Mutations in a minibinder against a Bacteroidota thioredoxin domain-containing protein

The surface covered by the binder consisted of a helix and neighbouring loops of the target, a thioredoxin domain-containing protein from Bacteroidota. Arginine and lysine side chains lay around a small nonpolar patch, and the 64-residue binder faced them with its second and third helices.

Target sequence: MKKFSLFALIYLVVVTSSAQTQLPSVQLSTLKGETISSTALLNDKVPVVISFWSTICKPCIEELNAFKDQWAKWQKEVNFQLVAVSTDDARSVARVRGFAASREWPFTILLDKNQDFKRALNVNSIPQLYIIGTDGKIVYSHIGYTPGSETKVLEVLKGL

Starting binder sequence: QDYSSADRFYNAALRFLREQNADDETLDALYYAYRDYAGGMDEEDFFEFAGAVIYDFLERKRQQ

Folding the sequences together gives this model.
């Protein structure tokens, strides 16, 4: 009895510990140079789509342009935020700002200047996308982009 | 010795931005775009990135 209960308790602790998938807390930069915490993205209490990109990543740009093209429609269908997190070097902030503005991207752009967010989320290739629930849990992710695959993001958001 | 279109554009853009008293952030971003070109980035991408840097500077200046 005592031996069996201890094993079950150890098993339960190990299982619960290994299943935690929360949004990590790191410092990010706005395009104006302000520092914000990644946890501040949860303040509006809507799901957050996080898309890792860079100015040199053509499939990243294709995915973000697909989001832009669907933006007005999707905003009417589901309440969510999109945050495009640039992995570009901190010396390229002017390029990132001008690049996004010239494309008229309607979503939030943040900079991961020290690579802390990329590292905390184990982003080893881009594009890489996450959906964060209102409770801060990661509920969906994908790596890469093919035309049309953005519709899966809407399907997930609708099921939240 | 012949300069590429990208070399000529970089030199002209640098001269323009210096004449406009562009900040170090702008000048550094232009330089790194050009360095990426010298390291093998294609010329069309360089023109786009340099254009983005210049666009950003002009927009910030207009909003002062």
């Amino acid at each position: 009895m005592k031996k069996f209960s201890l094993f079950a308790l150890i098993y339960l602790v190990v299982v619960t510990s290994s299943a935690q998938t929360q949004l990590p807390s790191v410092q990010l930069s706005t395009l104006k140079g302000e520092t914000i915490s990644s946890t501040a993205l949860l303040n509006d209490k809507v799901p957050v789509v996080i898309s890792f990109w860079s100015t040199i990543c053509k499939p990243c740009i294709e995915e973000l342009n697909a989001f832009k093209d669907q933006w007005a429609k999707w905003q009417k269908e589901v309440n969510f935020q999109l945050v495009a997190v640039s992995t570009d070097d901190a010396r390229s902030v002017a390029r990132v700002r001008g690049f996004a503005a010239s494309r008229e991207w309607p979503f939030t752009i943040l900079l991961d200047k020290n690579q802390d967010f990329k590292r905390a989320l184990n982003v080893n290739s881009i594009p890489q996308l996450y959906i964060i629930g209102t409770d801060g849990k990661i509920v969906y992710s994908h790596i890469g982009y093919t035309p049309g695959s953005e519709t899966k993001v809407l399907e997930v958001l609708k099921g939240l | 010795q012949d300069y590429s279109s990208a070399d000529r554009f970089y030199n002209a853009a640098l001269r323009f931005l210096r004449e406009q008293n562009a900040d170090d952030e702008t000048l550094d971003a232009l330089y790194y775009a050009y360095r990426d070109y010298a390291g093998g980035m294609d010329e069309e991408d360089f023109f786009e990135f340099a254009g983005a840097v210049i666009y950003d500077f002009l927009e910030r200046k207009r909003q002062q």

In the starting model, binder Phe49, Ala52 and Val53 lay against a stretch of the target that included Arg95, Gly98 and Phe99. Acidic binder residues formed salt bridges with target Lys58, Arg95, Arg97 and Arg103. All structures and binding effects described here were computed, and experiments would be needed to confirm them. Each candidate carried one or more binder mutations and was compared with the reference, the best design up to that point.

1. Against the reference, Arg60Glu was predicted to leave a poorer binder. Arg60, on the binder's third helix, had stood near target Arg97, so reversing its charge might have turned repulsion into attraction. The candidate instead had no reliable placement on the target, and the contacts did not explain why. The starting design remained the reference.

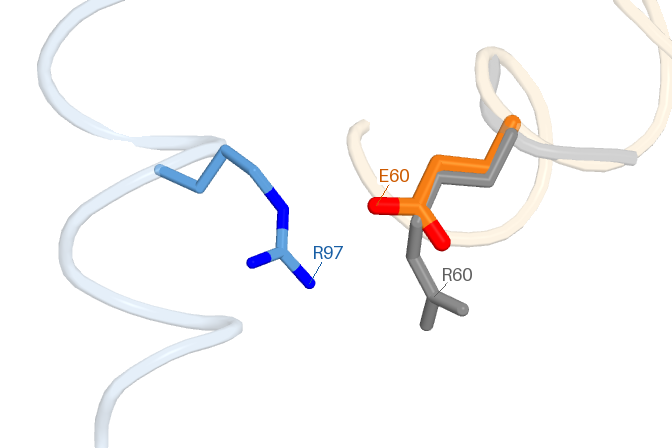
Arg60Glu near target Arg97, with the candidate overlaid on the earlier pose; in the close-ups the old side chain is gray, the new one orange and target residues blue. Each close-up shows one of several predicted models, with close polar atoms joined by dashes; some don't hold up in repeat predictions, and the text doesn't count them.

2. Under Asp36Gln, Ala38Gln and Phe49Leu together, the predicted affinity moved downward. In the binder's second helix, Asp36 had formed a salt bridge with target Arg95, while Ala38 had no steady partner. Phe49, in the third, had rested against target Thr55, Ile56, Arg95 and Phe99. The candidate gave up a charge and an aromatic ring at once and could not be positioned confidently. No single mutation could be blamed, and the set was dropped.

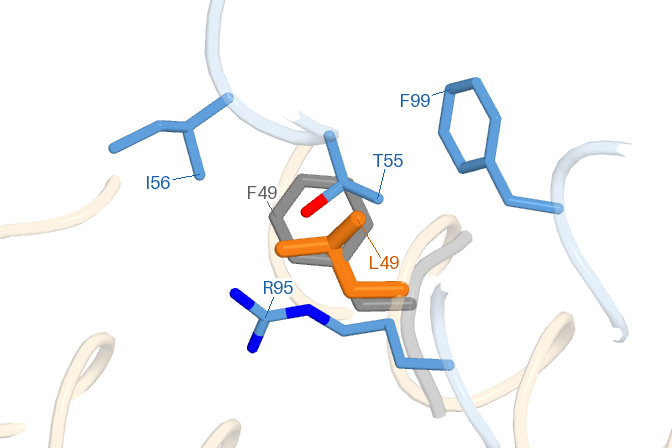
Phe49Leu beside target Thr55, Ile56, Arg95 and Phe99.

3. With Ala52Asp, the binder was expected to hold the target far less strongly. The methyl group of Ala52, on the third helix, had fitted against target Gly98 and Phe99, and no dependable pose emerged without it. Glycine lets a neighbouring helix approach closely, so aspartate probably lacked both room and water for its charge. Alanine was retained.

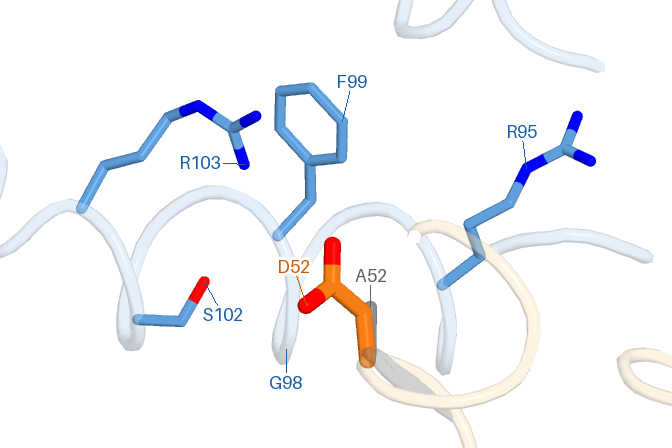
Ala52Asp overlaid on the earlier pose, with target Arg95, Gly98, Phe99, Ser102 and Arg103.

4. Asp56Gln pushed predicted binding downward. Binder Asp56, further along the same helix, had lain against target Ala94 and Arg97 and formed a salt bridge with the arginine. The candidate adopted a different pose, in which glutamine had no lasting contact. This suggested that the carboxylate helped fix the binder's position, and aspartate stayed.

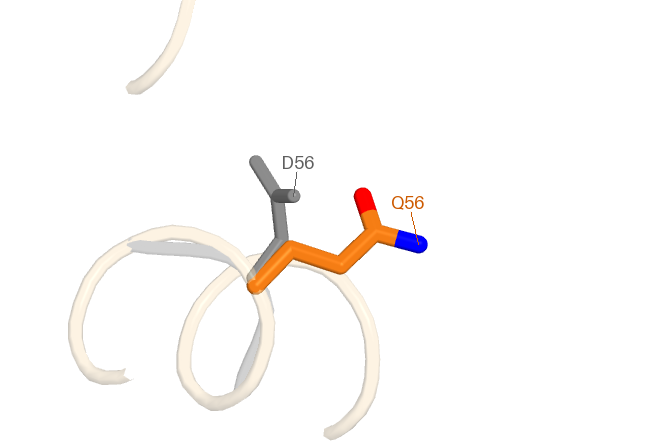
Asp56Gln with the old binder overlaid on the new pose, where no target residue is close enough to be drawn.

5. Relative to the reference, Thr26Ile, Phe49Ile and Ala52Ser made a poorer predicted binder. Thr26, on the binder's second helix, had only grazed target Ala94, but the other two positions lay in the nonpolar centre of the interface. A branched side chain at 49 or a hydroxyl at 52 might have disturbed the fit around target Phe99. The pose was uncertain and the effects could not be separated, so none was kept.

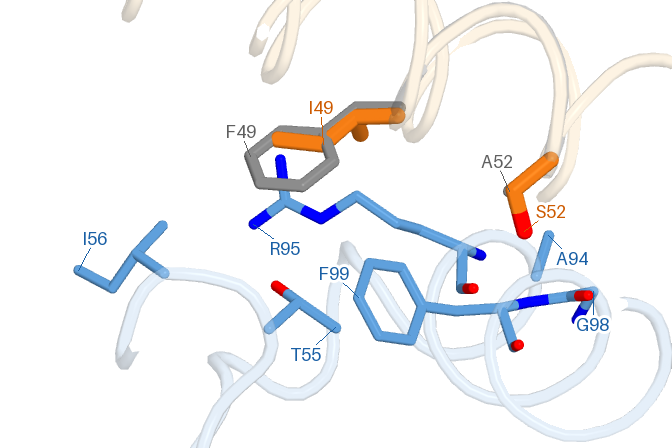
Phe49Ile and Ala52Ser overlaid on the earlier pose, with target Thr55, Ile56, Ala94, Arg95, Gly98 and Phe99.

6. Ala52Glu was predicted to leave a much poorer binder than the reference. As with aspartate, the close fit of alanine against target Gly98 and Phe99 gave way to an unresolved pose. The longer reach of glutamate brought no rescue, despite the target arginines nearby. The site appeared to need a small, uncharged residue, and the reference stood.

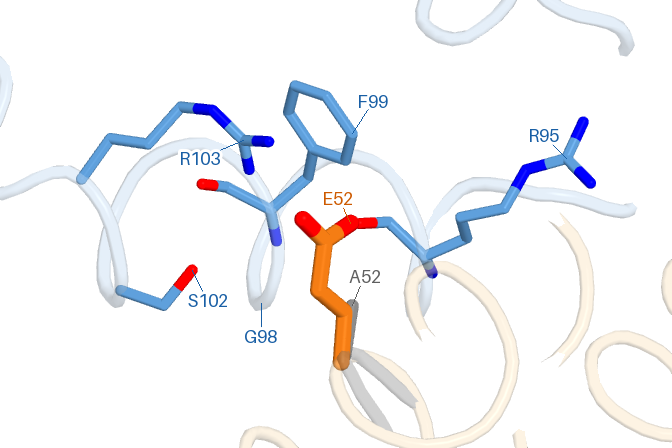
Ala52Glu overlaid on the earlier pose, with target Arg95, Gly98, Phe99, Ser102 and Arg103.

7. Under Tyr32Gln, the computed affinity fell. Tyr32, on the binder's second helix, had both leaned on target Arg91 and hydrogen bonded to it, whereas glutamine merely brushed it. The binder shifted, and its Glu25 lost contact with target Val93. An aromatic ring offers arginine a broad, flat face that a flexible amide probably could not replace. Tyrosine was kept.

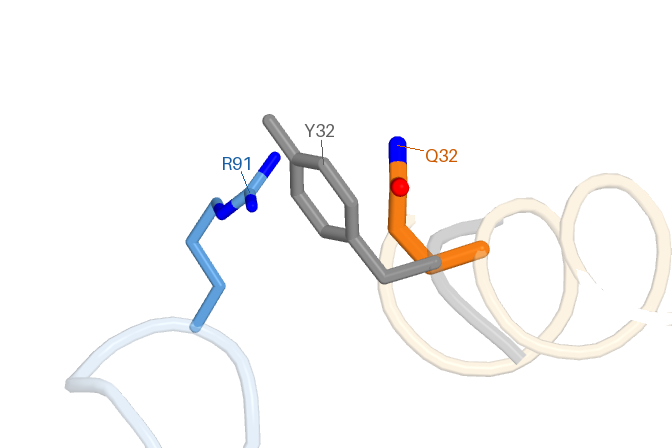
Tyr32Gln beside target Arg91.

8. Carrying Phe49Tyr, the binder was expected to bind less strongly. The mutation added only a hydroxyl to the ring that had sat among target Thr55, Ile56, Arg95 and Phe99, yet the binder's placement became uncertain. The pocket may have had no space or hydrogen-bond partner for a polar tip. The mutation was discarded.

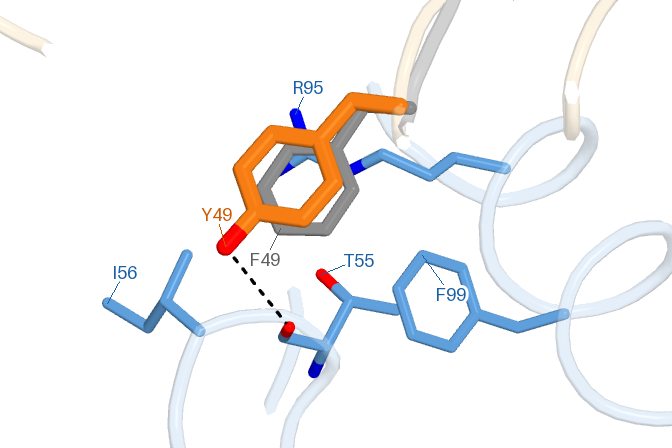
Phe49Tyr among target Thr55, Ile56, Arg95 and Phe99.

9. Ser5Ala, Arg35Glu and Asp36Leu together pushed predicted binding sharply downward. Ser5, in the binder's first helix, had made no steady target contact. In the second helix, Arg35 had faced the like charge of target Arg91, and Asp36 had paired with target Arg95. Leucine could offer that arginine neither a charge nor a side-chain hydrogen bond, a plausible cost, but with three mutations and no trustworthy pose the cause stayed open. The reference was unchanged.

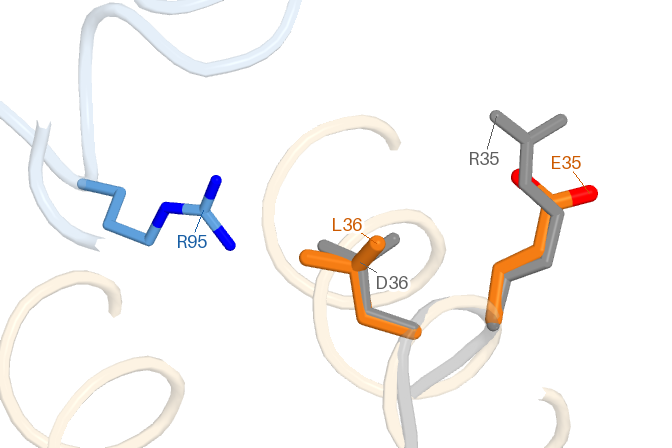
Arg35Glu and Asp36Leu overlaid on the earlier pose, with target Arg95.

10. Relative to the reference, Arg35Glu alone made a far better predicted binder. Where two arginines had faced each other, Glu35 formed a salt bridge with target Arg91, and this exchange of repulsion for attraction probably accounted for much of the gain. Binder Glu48 also gained a salt bridge with target Lys58, and binder Ala52 met Arg95. Binder Tyr32 lost its hydrogen bond to Arg91, and binder Glu25 its contact with Val93. The preceding candidate's decline therefore seemed to involve Ser5Ala, Asp36Leu or both. This candidate became the reference.

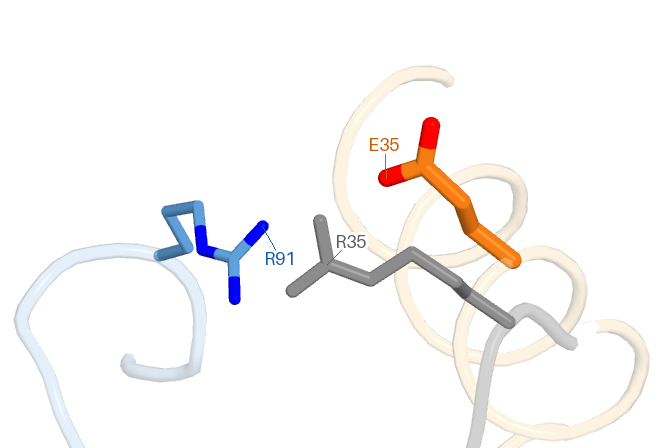
Arg35Glu beside target Arg91.

11. Against the new reference, Glu25Phe, Phe49Tyr and Ala52Pro were predicted to leave a much poorer binder. Binder Glu25 had touched target Ala94 and formed a salt bridge with Arg97, while Phe49 and Ala52 had covered the patch around target Phe99. The binder took a different pose, with none of the new residues in steady contact. The lost charge, the hydroxyl already unfavourable on its own, and a helix-distorting proline could each have contributed. All three were set aside.

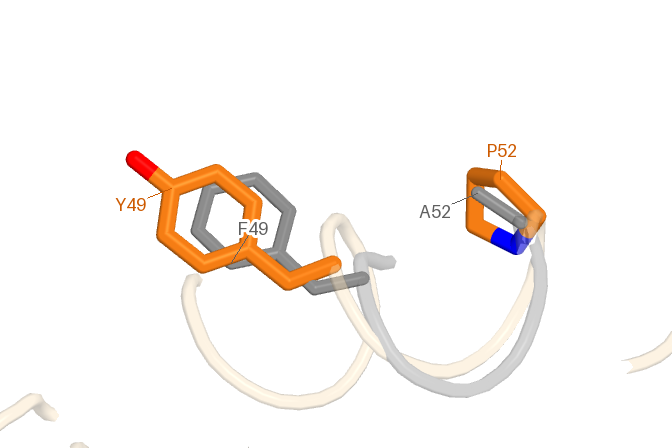
Phe49Tyr and Ala52Pro with the old binder overlaid on the new pose, where no target residue is close enough to be drawn.

12. Under Arg60Thr, the predicted affinity moved steeply downward. Threonine removed the like charge near target Arg97 but found no partner of its own. Elsewhere, binder Glu25 left target Ala94, and binder Glu48 lost its salt bridge with target Lys58. Both an acidic and a neutral replacement had now fared worse than arginine, for reasons the contacts did not make clear. Arg60 may have supported the binder's own structure, and it was retained.

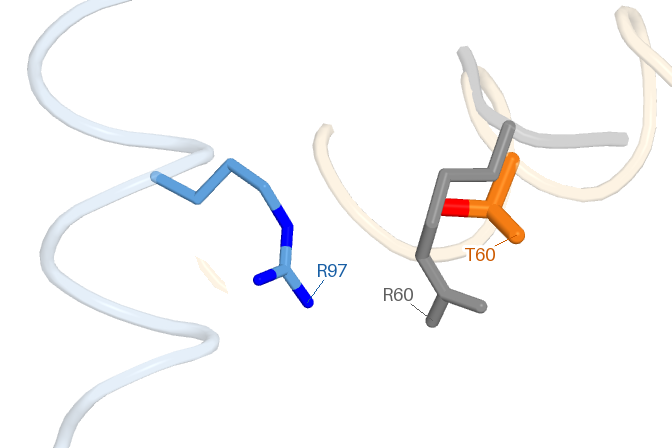
Arg60Thr near target Arg97.

13. With Asp36Gln, the binder was expected to bind more strongly. The salt bridge from binder position 36 to target Arg95 became a hydrogen bond. Binder Asp28 gained a salt bridge with target Arg91, and binder Tyr32 both touched and hydrogen bonded to target Asp89. A longer, neutral side chain may have let the second helix settle more favourably while still engaging Arg95. The same mutation had been part of candidate 2, but with two other mutations and without Glu35. Here it was carried into the new reference.

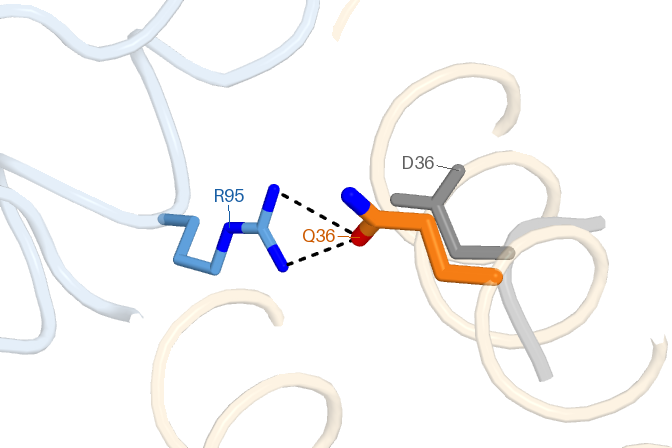
Asp36Gln beside target Arg95.

14. Val53Met pushed predicted binding strongly downward. Val53, on the binder's third helix, had rested against target Arg95, and with methionine no reliable arrangement of the complex was found. Both side chains are nonpolar, so shape was the likelier cause, with the longer one perhaps crowding an arginine that several binder residues shared. Valine stayed.

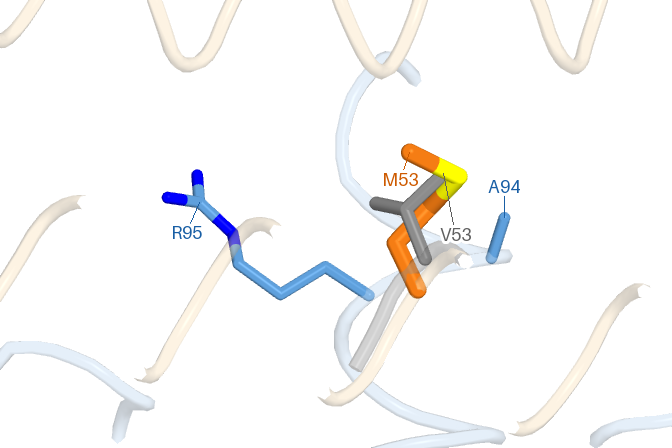
Val53Met overlaid on the earlier pose, with target Ala94 and Arg95.

15. Relative to the reference, Tyr3Phe made a roughly equivalent predicted binder. The position lay in a loop at the binder's amino terminus, and neither ring made steady contact with the target. Removing the hydroxyl presumably changed little at the interface, and the mutation was not adopted.

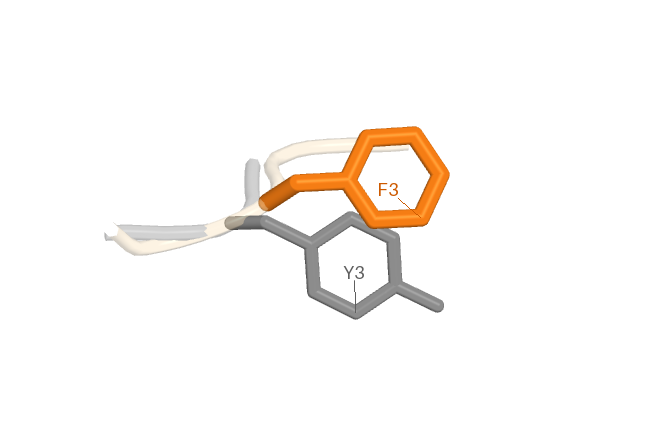
Tyr3Phe, with no target residue close enough to be drawn.

16. Against the reference, Thr26Ser, Ala33Thr and Met41Leu were predicted to leave a better binder. On the binder's second helix, Ala33 had only skimmed target Arg95, whereas Thr33 hydrogen bonded to it. Ser26 and the loop residue Leu41 lightly touched target Ala94 and Ile56, respectively, where their predecessors had made no steady contact. Binder Ala29 gained a backbone-to-backbone hydrogen bond with target Arg91, binder Tyr55 met target Gly98, and binder Glu25 moved from Ala94 to Val93. The Asp28 salt bridge to Arg91 and the Tyr32 hydrogen bond to Asp89 were lost. The added hydrogen bonds offered a plausible explanation, although no mutation was tested alone. All three entered the reference.

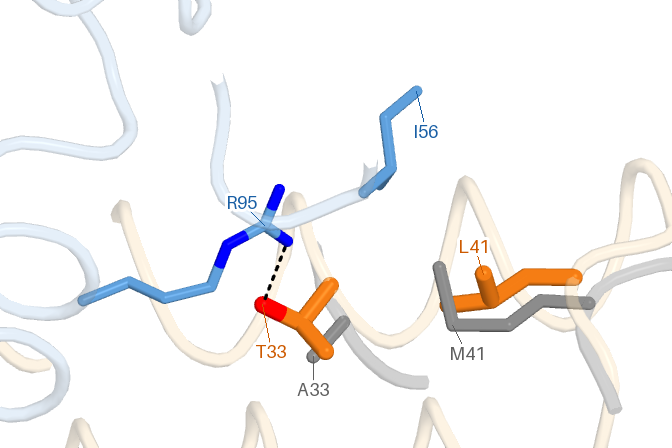
Ala33Thr and Met41Leu with target Ile56 and Arg95.

17. Under Phe49Leu, the predicted affinity scarcely moved. Leucine kept the contacts with target Thr55, Arg95 and Phe99 and gave up only that with Ile56. In this background the pocket seemed to accept a suitably shaped nonpolar side chain without requiring a ring. With no gain, phenylalanine was retained.

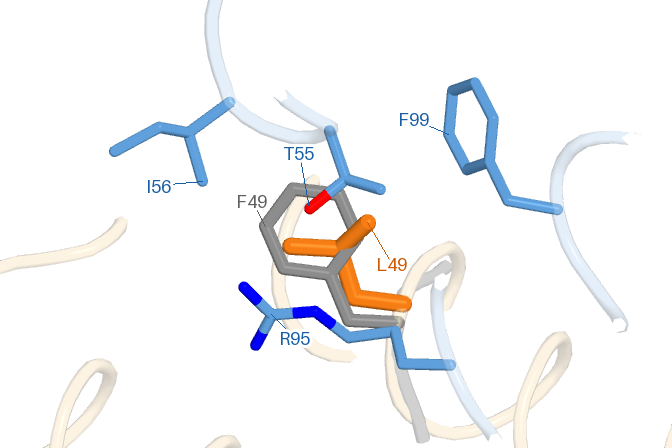
Phe49Leu among target Thr55, Ile56, Arg95 and Phe99.

The best design overall was candidate 16, which differed from the start by Thr26Ser, Ala33Thr, Arg35Glu, Asp36Gln and Met41Leu. It was predicted to bind far better than the starting design, and its interface was modelled with confidence.

Final binder sequence: QDYSSADRFYNAALRFLREQNADDESLDALYYTYEQYAGGLDEEDFFEFAGAVIYDFLERKRQQ

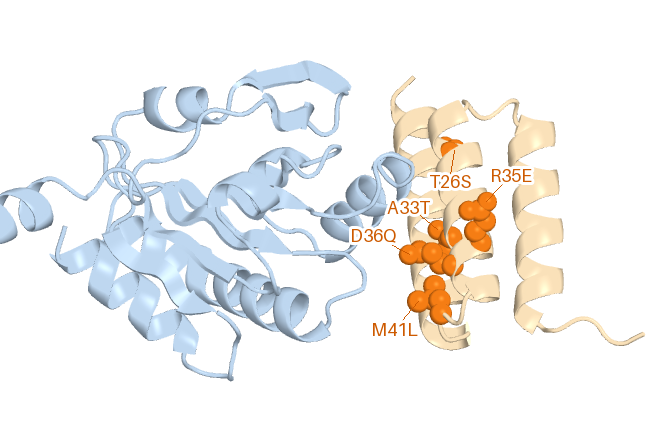
The whole final complex, with the target in pale blue, the binder in pale orange and the side chains that differ from the start as orange spheres.

For this target, the predictions favoured a close-fitting nonpolar centre surrounded by acidic and hydrogen-bonding groups. The centre called for phenylalanine or leucine at binder position 49, alanine at 52 against target Gly98 and Phe99, and valine at 53 against target Arg95. Target Arg91 was best served by binder Glu35 and the ring of Tyr32, and target Arg95 by the neutral polar pair Thr33 and Gln36. Binder Glu25 and Asp56 paired with target Arg97, Asp45 with Lys58, and Glu48 with Arg103, although of these only Asp56 was tested alone.

The predictions argued against a positive charge at binder position 35, an acid at 52, tyrosine at 49, methionine at 53, and glutamine at 32 or 56. They also favoured leaving binder Arg60 in place, despite the like charge of target Arg97 beside it.